# Reading a Strand-Edge Interface: A Minibinder on an IPT/TIG Domain

The target is an IPT/TIG domain-containing protein from Pseudomonadota, and the sequence used here may be only one domain of it. The surface covered by the binder is built around a target strand running from A15 to I21. Beside it lie loop residues V12 to P14 and A22, a second loop from S50 to P54, and the pair P94 and G95. I69, on another strand, sits at the margin. It is a mixed surface: exposed strand backbone, polar side chains at S16, Q18 and E20, and several prolines.

Target sequence: MALSLIMLLGLVSPASAQSEIAAPVVNSVTPTSGPTAGGALVYISGSGFSHAQPTGAVKIGATNATYTIRSDTQITATAPANAAGTYDITVTTPGGTSVTSAADQYTYVAPPMVSSFSPSAGPTTAGRR

The binder is a 63-residue minibinder.

Starting binder sequence: ERVRVYDIEYEGDLFVFWVKNNTLEGYSQDPDFSYSEPIPKGLSNEEIEEIAEDVFEKYIASR

Predicted complex (target, then binder):
């Protein structure tokens, strides 16, 4: 009887399997808003996340977010910088891109104005000064 | 729409392969792994799995 080299060495053998997967689903995002500068953590809940691709798997609008897959049902992403507005968060796997819905929306909020009259009072153009 | 994936589990890590546009794609986030090469048309699911296993074994041998 022949033994495989892997069995003789006592190494852990690769285990392979096949399955069929569908596009992931985003069920909720928390929080639903953050600063336009980005950097806030966003917790994404849903299903089918285990096979997310390496680059661009998580987007907020058209902008890639960095992310960690916590489980098939949970992703933690860092919101990238974006213009003010409401955007869909999407997740892409080999099974496709999640269908957008109200449940996946993230709103970027511009910071409040500090002052509108400091040094720009006077002439017609933005010339300082 | 559903896509067949060929998962390889090794030392607690998951490596995923799939076929798109006659190309075998492979990926793992941790460890960092990516693979993309064309494959012959008309392969069975079992033949594709064997190719993915061979690609993976070569990756392990090279690291």
């Amino acid at each position: 009887m022949a033994l495989s080299l892997i069995m003789l060495l006592g190494l852990v053998s690769p285990a392979s399997a096949q399955s069929e997967i569908a596009a992931p689903v985003v069920n909720s995002v928390t929080p639903t808003s953050g600063p336009t500068a980005g950097g806030a953590l966003v917790y994404i809940s849903g299903s089918g996340f285990s096979h997310a691709q390496p680059t661009g798997a998580v987007k907020i609008g058209a902008t890639n977010a960095t992310y960690t897959i916590r489980s098939d049902t949970q992703i933690t992403a860092t919101a990238p910088a974006n213009a003010a507005g409401t955007y869909d968060i999407t997740v892409t796997t080999p099974g496709g891109t999640s269908v957008t819905s109200a449940a996946d929306q993230y709103t970027y909020v511009a910071p409040p104005m500090v002052s509108s009259f400091s040094p720009s009072a006077g002439p017609t153009t933005a010339g300082r000064r | 729409e559903r896509v067949r994936v060929y998962d390889i589990e090794y030392e607690g890590d998951l490596f995923v392969f799939w076929v798109k546009n006659n190309t075998l794609e492979g990926y793992s986030q941790d460890p960092d792994f990516s693979y993309s090469e064309p494959i012959p048309k008309g392969l069975s699911n079992e033949e594709i799995e064997e190719i993915a296993e061979d690609v993976f074994e070569k990756y392990i041998a090279s690291r």

Both the structures and the binding outcomes described below were computed; none was measured in a laboratory.

In the starting model, the binder's first strand lay along the target strand. Backbone hydrogen bonds joined binder V3 to target I21, V5 to S19, D7 to A17 and E9 to A15. The binder's second and third strands faced the H51 to P54 loop and P94, while its helix reached S16, Q18 and P14. Each step below changed the best design so far, called the parent sequence.

## 1. V3A

V3 sat on the binder's first strand, and this step shortened it to alanine. The mutant ranked about the same as the parent sequence, which was kept. Valine had paired with target I21 through its backbone and touched P94 and G95 with its side chain. Alanine kept the backbone pairing and the P94 contact but lost G95. The binder's N45 also gained a backbone hydrogen bond to target Q18. The small side chain probably cost little because the backbone pairing survived.

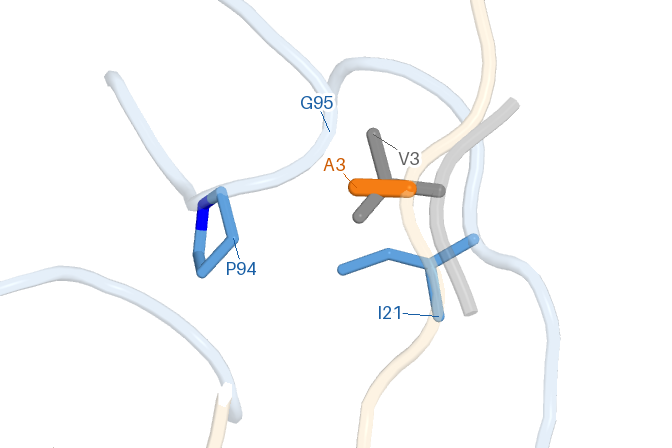
V3A beside target residues I21, P94 and G95, with the old side chain in gray, the new one in orange and the target in blue. Here and below, any dashes link polar atoms that lie close in one sampled model; the text goes by what most predictions agree on, which may be fewer bonds.

## 2. E49Q

E49 was on the binder's helix, facing the polar side of the target strand. Replacing it with glutamine was predicted to strengthen binding, and E49Q was carried into the parent sequence. Glutamate had hydrogen-bonded to target S16 and Q18; glutamine kept only the bond to Q18, along with its contact there. A lost hydrogen bond does not explain a gain. One possible reason is that glutamine stayed polar without burying a negative charge at the interface.

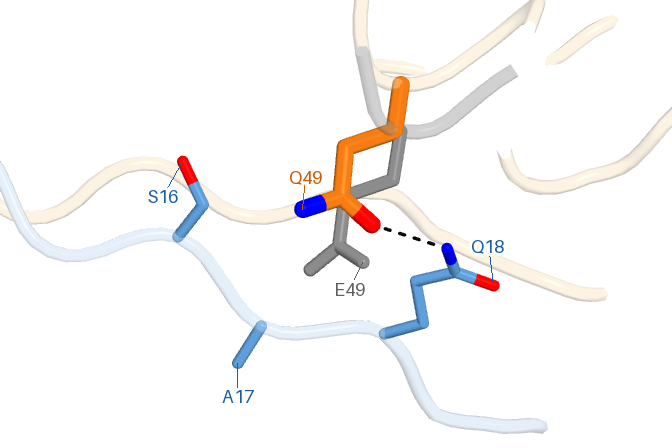
E49Q on the binder's helix, with target residues S16, A17 and Q18.

## 3. E9S/Q29D

Two mutations were made together: E9S near the end of the binder's first strand, and Q29D in a loop. The double mutant was predicted to bind far worse, and the parent sequence stayed unchanged. E9 had paired with target A15 through its backbone, while the side chain of Q29 had hydrogen-bonded to the backbone of target Y67. For the variant, the model settled on no reliable arrangement against the target, so its new contacts cannot be read. Aspartate is shorter than glutamine and charged, which may have suited the loop poorly, but this step cannot divide the blame between the two mutations.

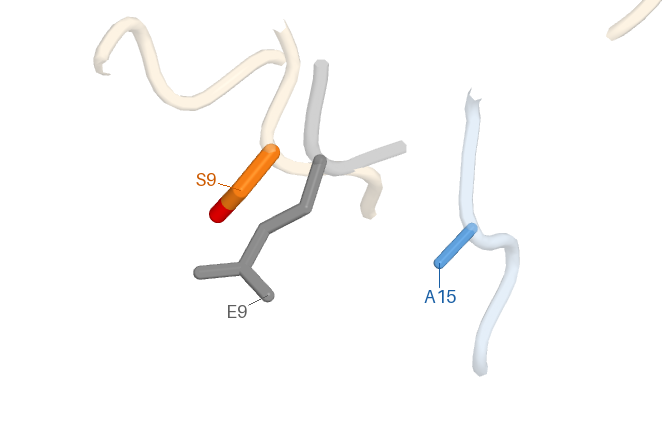
E9S near target residue A15, with the variant laid onto the earlier design's pose.

## 4. W18F

W18 lay on the binder's second strand, against the target's P94 and Q53. With phenylalanine in its place, predicted affinity rose by a large margin, and W18F joined the parent sequence. Tryptophan had touched both target residues; phenylalanine touched only P94. Meanwhile the binder's Y27 gained contacts with H51 and P94 and a side-chain hydrogen bond to the backbone of H51. A smaller aromatic ring may have left more room for Y27 while still covering the proline.

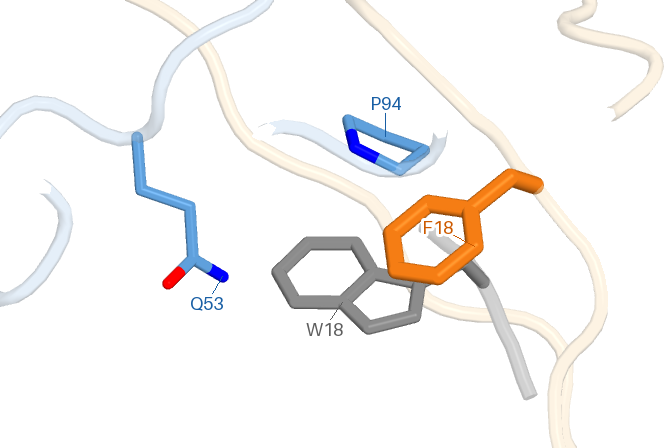
W18F with target residues Q53 and P94.

## 5. E9T

Position 9, on the binder's first strand, was now changed alone, from glutamate to threonine. Predicted binding was essentially unchanged, and the mutation was not adopted. Both residues formed the same backbone hydrogen bonding with target A15, and neither side chain had a listed target contact. That shared backbone pairing, which does not depend on the side chain's charge, is a likely reason for the neutral result.

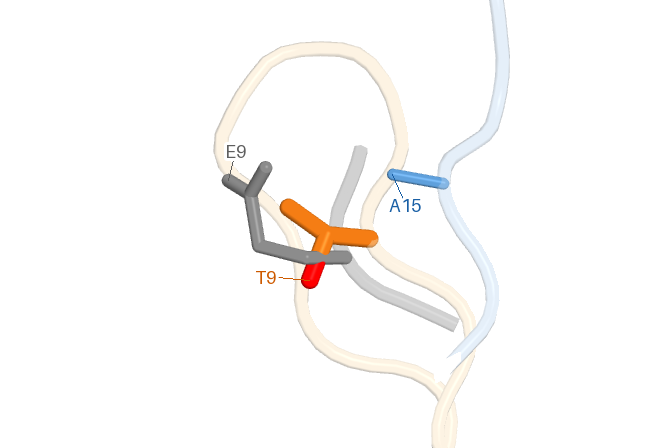
E9T beside target residue A15.

## 6. Y10F

Y10, next along the same binder strand, rested against target V12 and P14. Its mutation to phenylalanine left the predicted ranking level with that of the parent sequence, which was retained. Phenylalanine touched the same two target residues. The mutation removed only a hydroxyl group, for which no hydrogen bond to the target had been listed, so the aromatic ring probably supplied most of what this position offered.

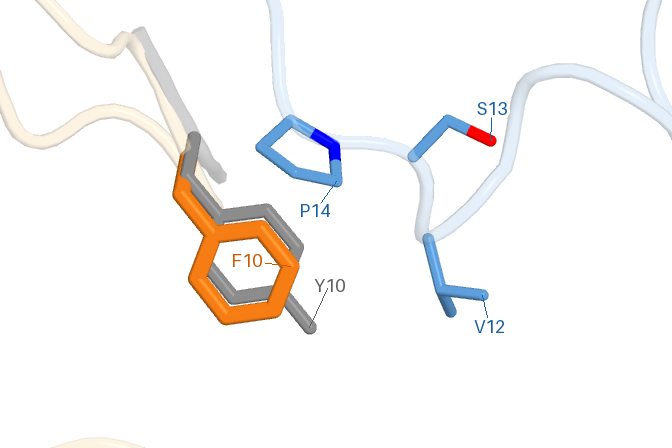
Y10F with target residues V12, S13 and P14.

## 7. F18M

This step returned to position 18 on the binder's second strand, replacing the phenylalanine with methionine. The mutant ranked far worse, and F18 remained in the parent sequence. The phenylalanine had covered target P94; with methionine, the model gave no dependable placement of the binder. Methionine is also hydrophobic, so greasiness alone seems insufficient here. The loss of a flat aromatic ring beside the proline is a plausible cause.

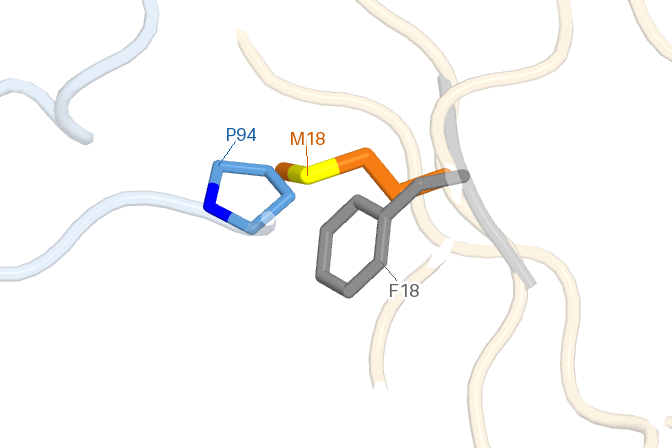
F18M near target residue P94, with the variant laid onto the earlier design's pose.

## 8. R4E

R4, on the binder's first strand, was changed to glutamate, reversing its charge. The mutation was predicted to weaken binding severely, and it was discarded. Arginine had formed a salt bridge with target E20 and a hydrogen bond with Q18. Glutamate kept a hydrogen bond to Q18 but placed a negative charge near the negative E20. The binder's R2 also lost its side-chain hydrogen bond to the backbone of E20, and its Q49 lost the one to Q18, although N45 gained contact with Q18. Repulsion between like charges is the simplest explanation.

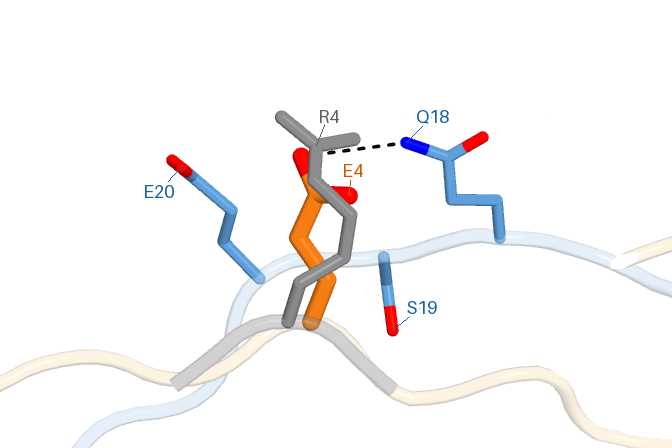
R4E with target residues Q18, S19 and E20.

## 9. Y27N

Y27, on the binder's third strand, was replaced by asparagine. Predicted binding was weaker, so the tyrosine stayed. In the parent sequence it had touched target H51, A52, Q53 and P94, and its side chain had hydrogen-bonded to the backbone of H51. Asparagine kept only the contact with Q53, and the binder's R2 lost its contact with target A22. The smaller, non-aromatic side chain probably covered too little of this loop.

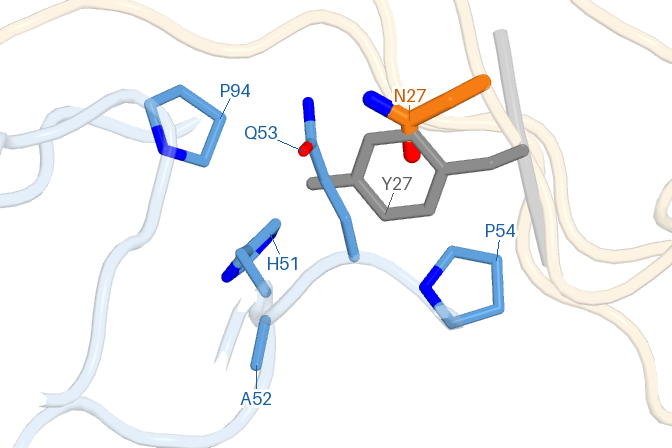
Y27N with target residues H51, A52, Q53, P54 and P94.

## 10. V3W

Position 3 on the binder's first strand was tested again, this time with the much larger tryptophan. The mutant was predicted to bind far worse, and V3 was kept. Valine had combined backbone pairing to target I21 with contacts to P94 and G95. The tryptophan variant yielded no trustworthy bound model. Since alanine had been tolerated here, excess bulk is a reasonable suspect.

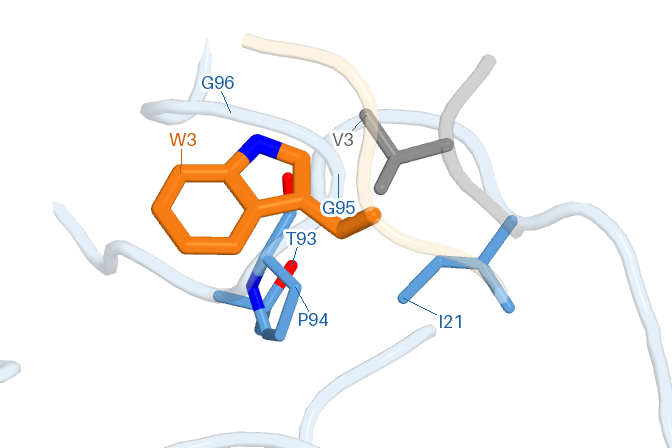
V3W near target residues I21, T93, P94, G95 and G96, with the variant laid onto the earlier design's pose.

## 11. V5M/Y10F

Two mutations on the binder's first strand were combined: V5M at its center and Y10F farther along. The pair ranked better, and both entered the parent sequence. M5 kept valine's backbone pairing with target S19 and its contacts with I21, H51 and P94, while F10 still touched V12 and P14. Elsewhere, the binder's Q49 gained contact with S16 but lost its hydrogen bond to Q18, and Y27 lost contact with H51. These mixed changes do not clearly explain the gain. Y10F had been neutral alone in the same parent sequence, so the improvement appears to have required V5M, either by itself or in combination.

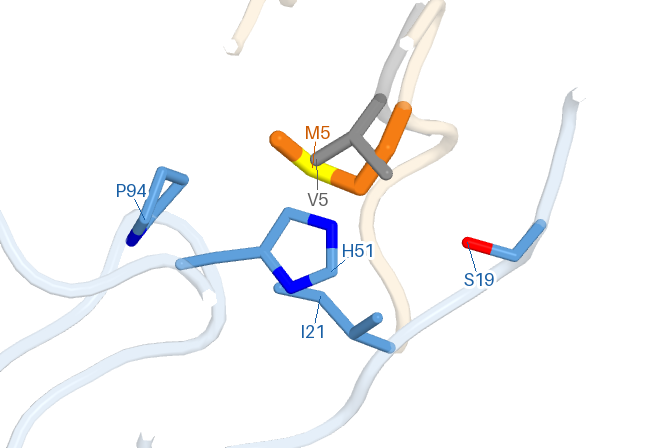
V5M with target residues S19, I21, H51 and P94.

## 12. E9T

The threonine mutation at position 9 was repeated in the updated parent sequence. This time predicted affinity fell, and E9 was retained. Backbone pairing with target A15 was again preserved, and the binder's E57 even gained a contact with target L3. The contacts therefore do not explain the loss. What the comparison does show is that the predicted effect of a mutation can depend on the sequence around it.

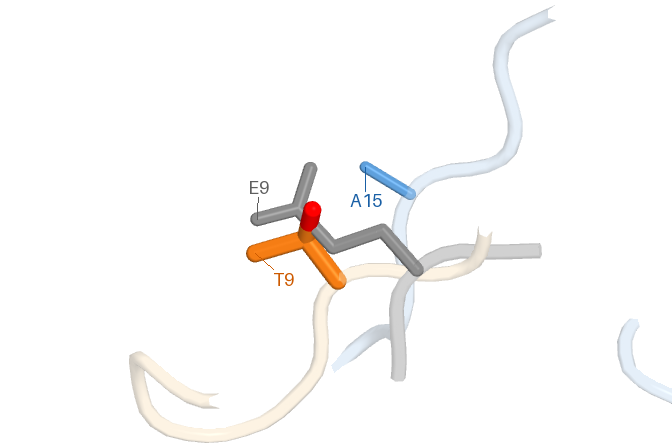
E9T beside target residue A15, in the updated parent sequence.

## 13. Q29N

Q29, in a binder loop, was shortened to asparagine. The mutant ranked worse and was set aside. In this parent sequence, the side chain of Q29 had hydrogen-bonded to the backbone of target A52 and had touched P54 and I69. Asparagine held no lasting contact with the target. The binder's Y27 regained contact with H51, but Q49 lost its contact with S16. Asparagine has similar polarity to glutamine, so its shorter reach is the likely weakness.

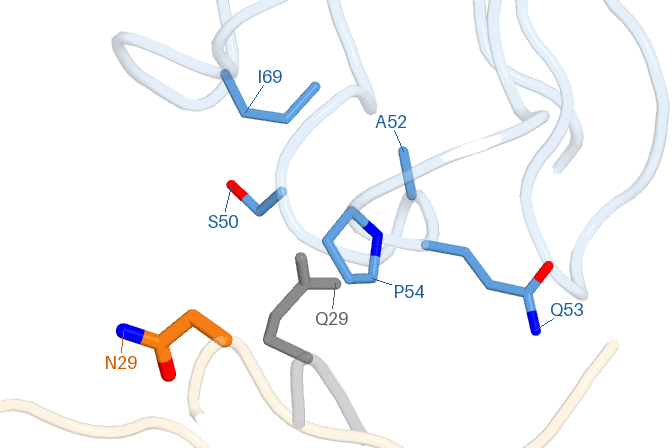
Q29N with target residues S50, A52, Q53, P54 and I69.

## 14. R4K

At position 4 on the binder's first strand, arginine was exchanged for lysine, another positively charged residue. The predicted ranking hardly moved, and the parent sequence was left as it was. Lysine kept the hydrogen bond to target Q18 and gained a packing contact there, but the salt bridge and close contact with E20 were no longer listed. Retaining a positive charge in this neighborhood may have been enough to preserve predicted binding.

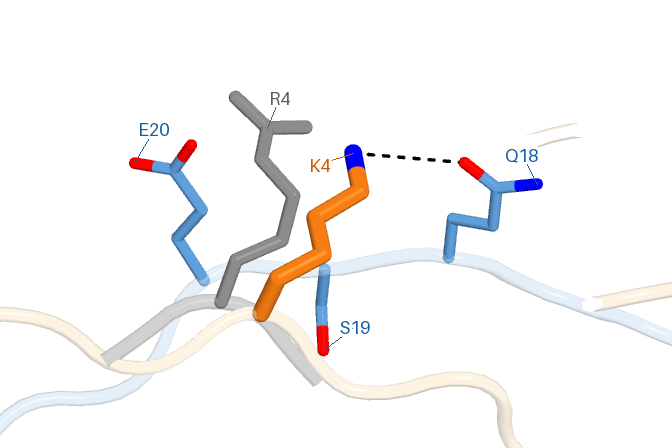
R4K with target residues Q18, S19 and E20.

## 15. R2F

R2 lay in the loop leading into the binder's first strand, and this step made it phenylalanine. Predicted binding was far weaker, so R2 was kept. The arginine side chain had hydrogen-bonded to the backbone of target E20 and had lain against E20, I21 and A22. With phenylalanine, the model reached no reliable bound arrangement. Phenylalanine offers neither the positive charge nor the hydrogen-bonding ability of arginine, which probably matters beside E20.

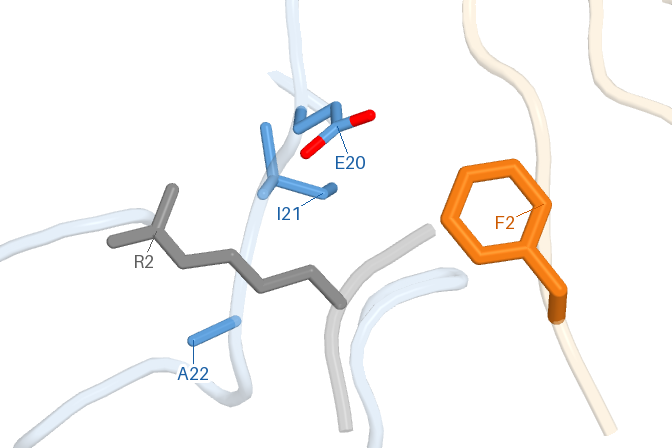
R2F near target residues E20, I21 and A22, with the variant laid onto the earlier design's pose.

## 16. R4Y

Position 4 was next given tyrosine, a polar aromatic residue without a positive charge. The mutant ranked far worse and was rejected. Arginine's salt bridge to target E20 and hydrogen bond to Q18 had no readable replacement, because the variant lacked a dependable bound model. Together with the lysine and glutamate results, this points to positive charge as the useful feature at this position.

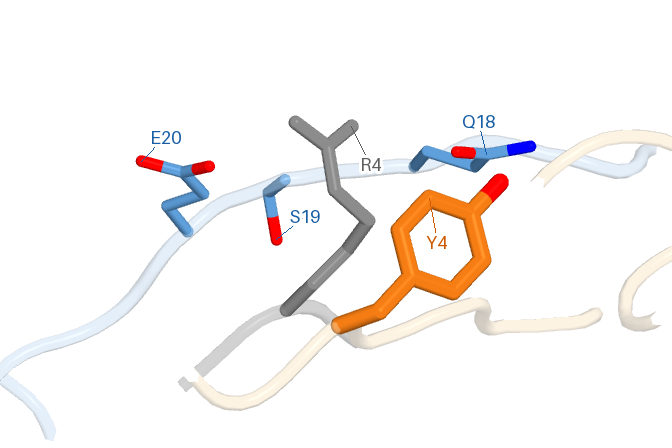
R4Y near target residues Q18, S19 and E20, with the variant laid onto the earlier design's pose.

## 17. Q29V

The loop glutamine at position 29 was replaced by valine. This mutation was predicted to weaken binding greatly, and Q29 stayed in the parent sequence. Valine cannot supply the side-chain hydrogen bond that glutamine had made to the backbone of target A52. It is also shorter, and no credible bound pose emerged to show whether contacts with P54 or I69 remained. Lost polarity and lost reach may both have contributed.

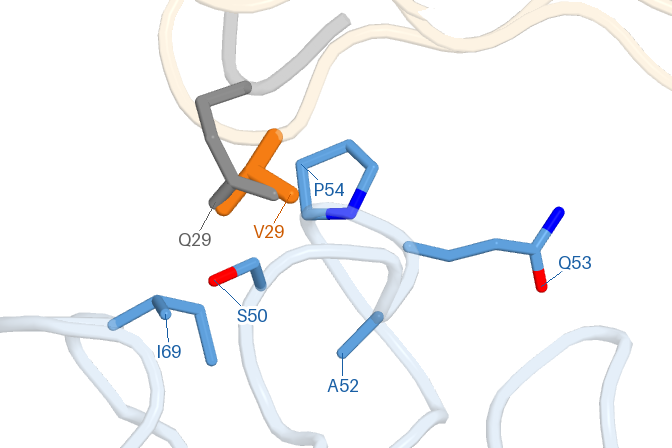
Q29V near target residues S50, A52, Q53, P54 and I69, with the variant laid onto the earlier design's pose.

## 18. F18L

F18 on the binder's second strand was changed to leucine. The mutant was predicted to bind far worse, and the parent sequence remained in place. Phenylalanine's contact with target P94 could not be traced in the variant, whose modelled placement was unreliable. As with methionine, a hydrophobic but non-aromatic side chain failed to substitute, consistent with a preference for an aromatic ring.

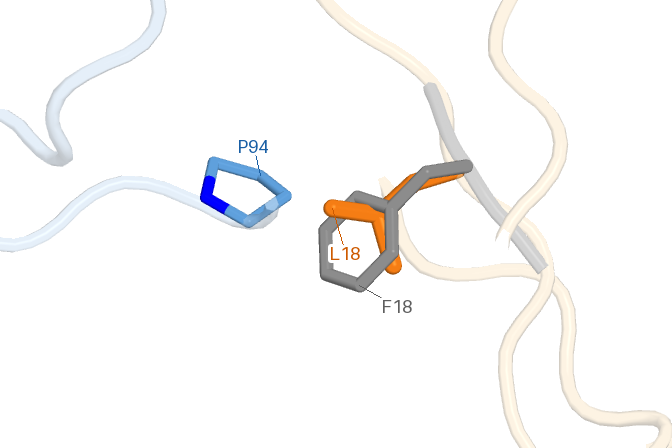
F18L near target residue P94, with the variant laid onto the earlier design's pose.

## The final design

The best design overall was the parent sequence that emerged from step 11. It carried V5M, Y10F, W18F and E49Q, and it ranked far better than the starting binder, with a confidently predicted interface.

Final binder sequence: ERVRMYDIEFEGDLFVFFVKNNTLEGYSQDPDFSYSEPIPKGLSNEEIQEIAEDVFEKYIASR

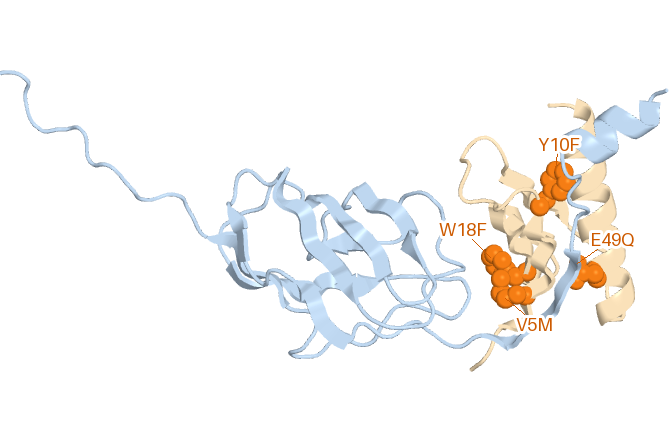
The whole final complex, with the target in pale blue, the binder in pale orange and the side chains that differ from the start shown as orange spheres.

## What this target wants from a binder

The predictions favor a binder whose first strand pairs with the target strand from A15 to I21, through the backbones of positions 3, 5, 7 and 9. Along that strand, position 3 calls for a small side chain: valine and alanine ranked alike, whereas tryptophan was strongly disfavored. Methionine at position 5 looks promising, though it was tested only alongside Y10F. Position 10 accepted either tyrosine or phenylalanine beside V12 and P14. At position 9, threonine was neutral in one parent sequence and worse in a later one, so glutamate is the safer choice.

Near target E20, positive charge is favored. Arginine or lysine served at position 4, while glutamate and tyrosine did not. Arginine is also preferred at position 2, where phenylalanine was the only alternative tried.

Around P94 and the H51 to P54 loop, aromatic residues stand out. Phenylalanine was the best choice at position 18, ahead of tryptophan and far ahead of methionine and leucine. Tyrosine at position 27 outranked asparagine. Position 29 favors glutamine, with both length and polarity: asparagine ranked worse and valine far worse, while aspartate failed only in company with E9S. On the helix, glutamine was preferred to glutamate at position 49, although the contacts do not show why.

The changes to avoid are therefore negative charge near E20, great bulk at position 3, non-aromatic replacements at position 18, and short or nonpolar ones at position 29. Other contacting residues, including D7, V16, E53 and F56, were never varied, so their importance remains open.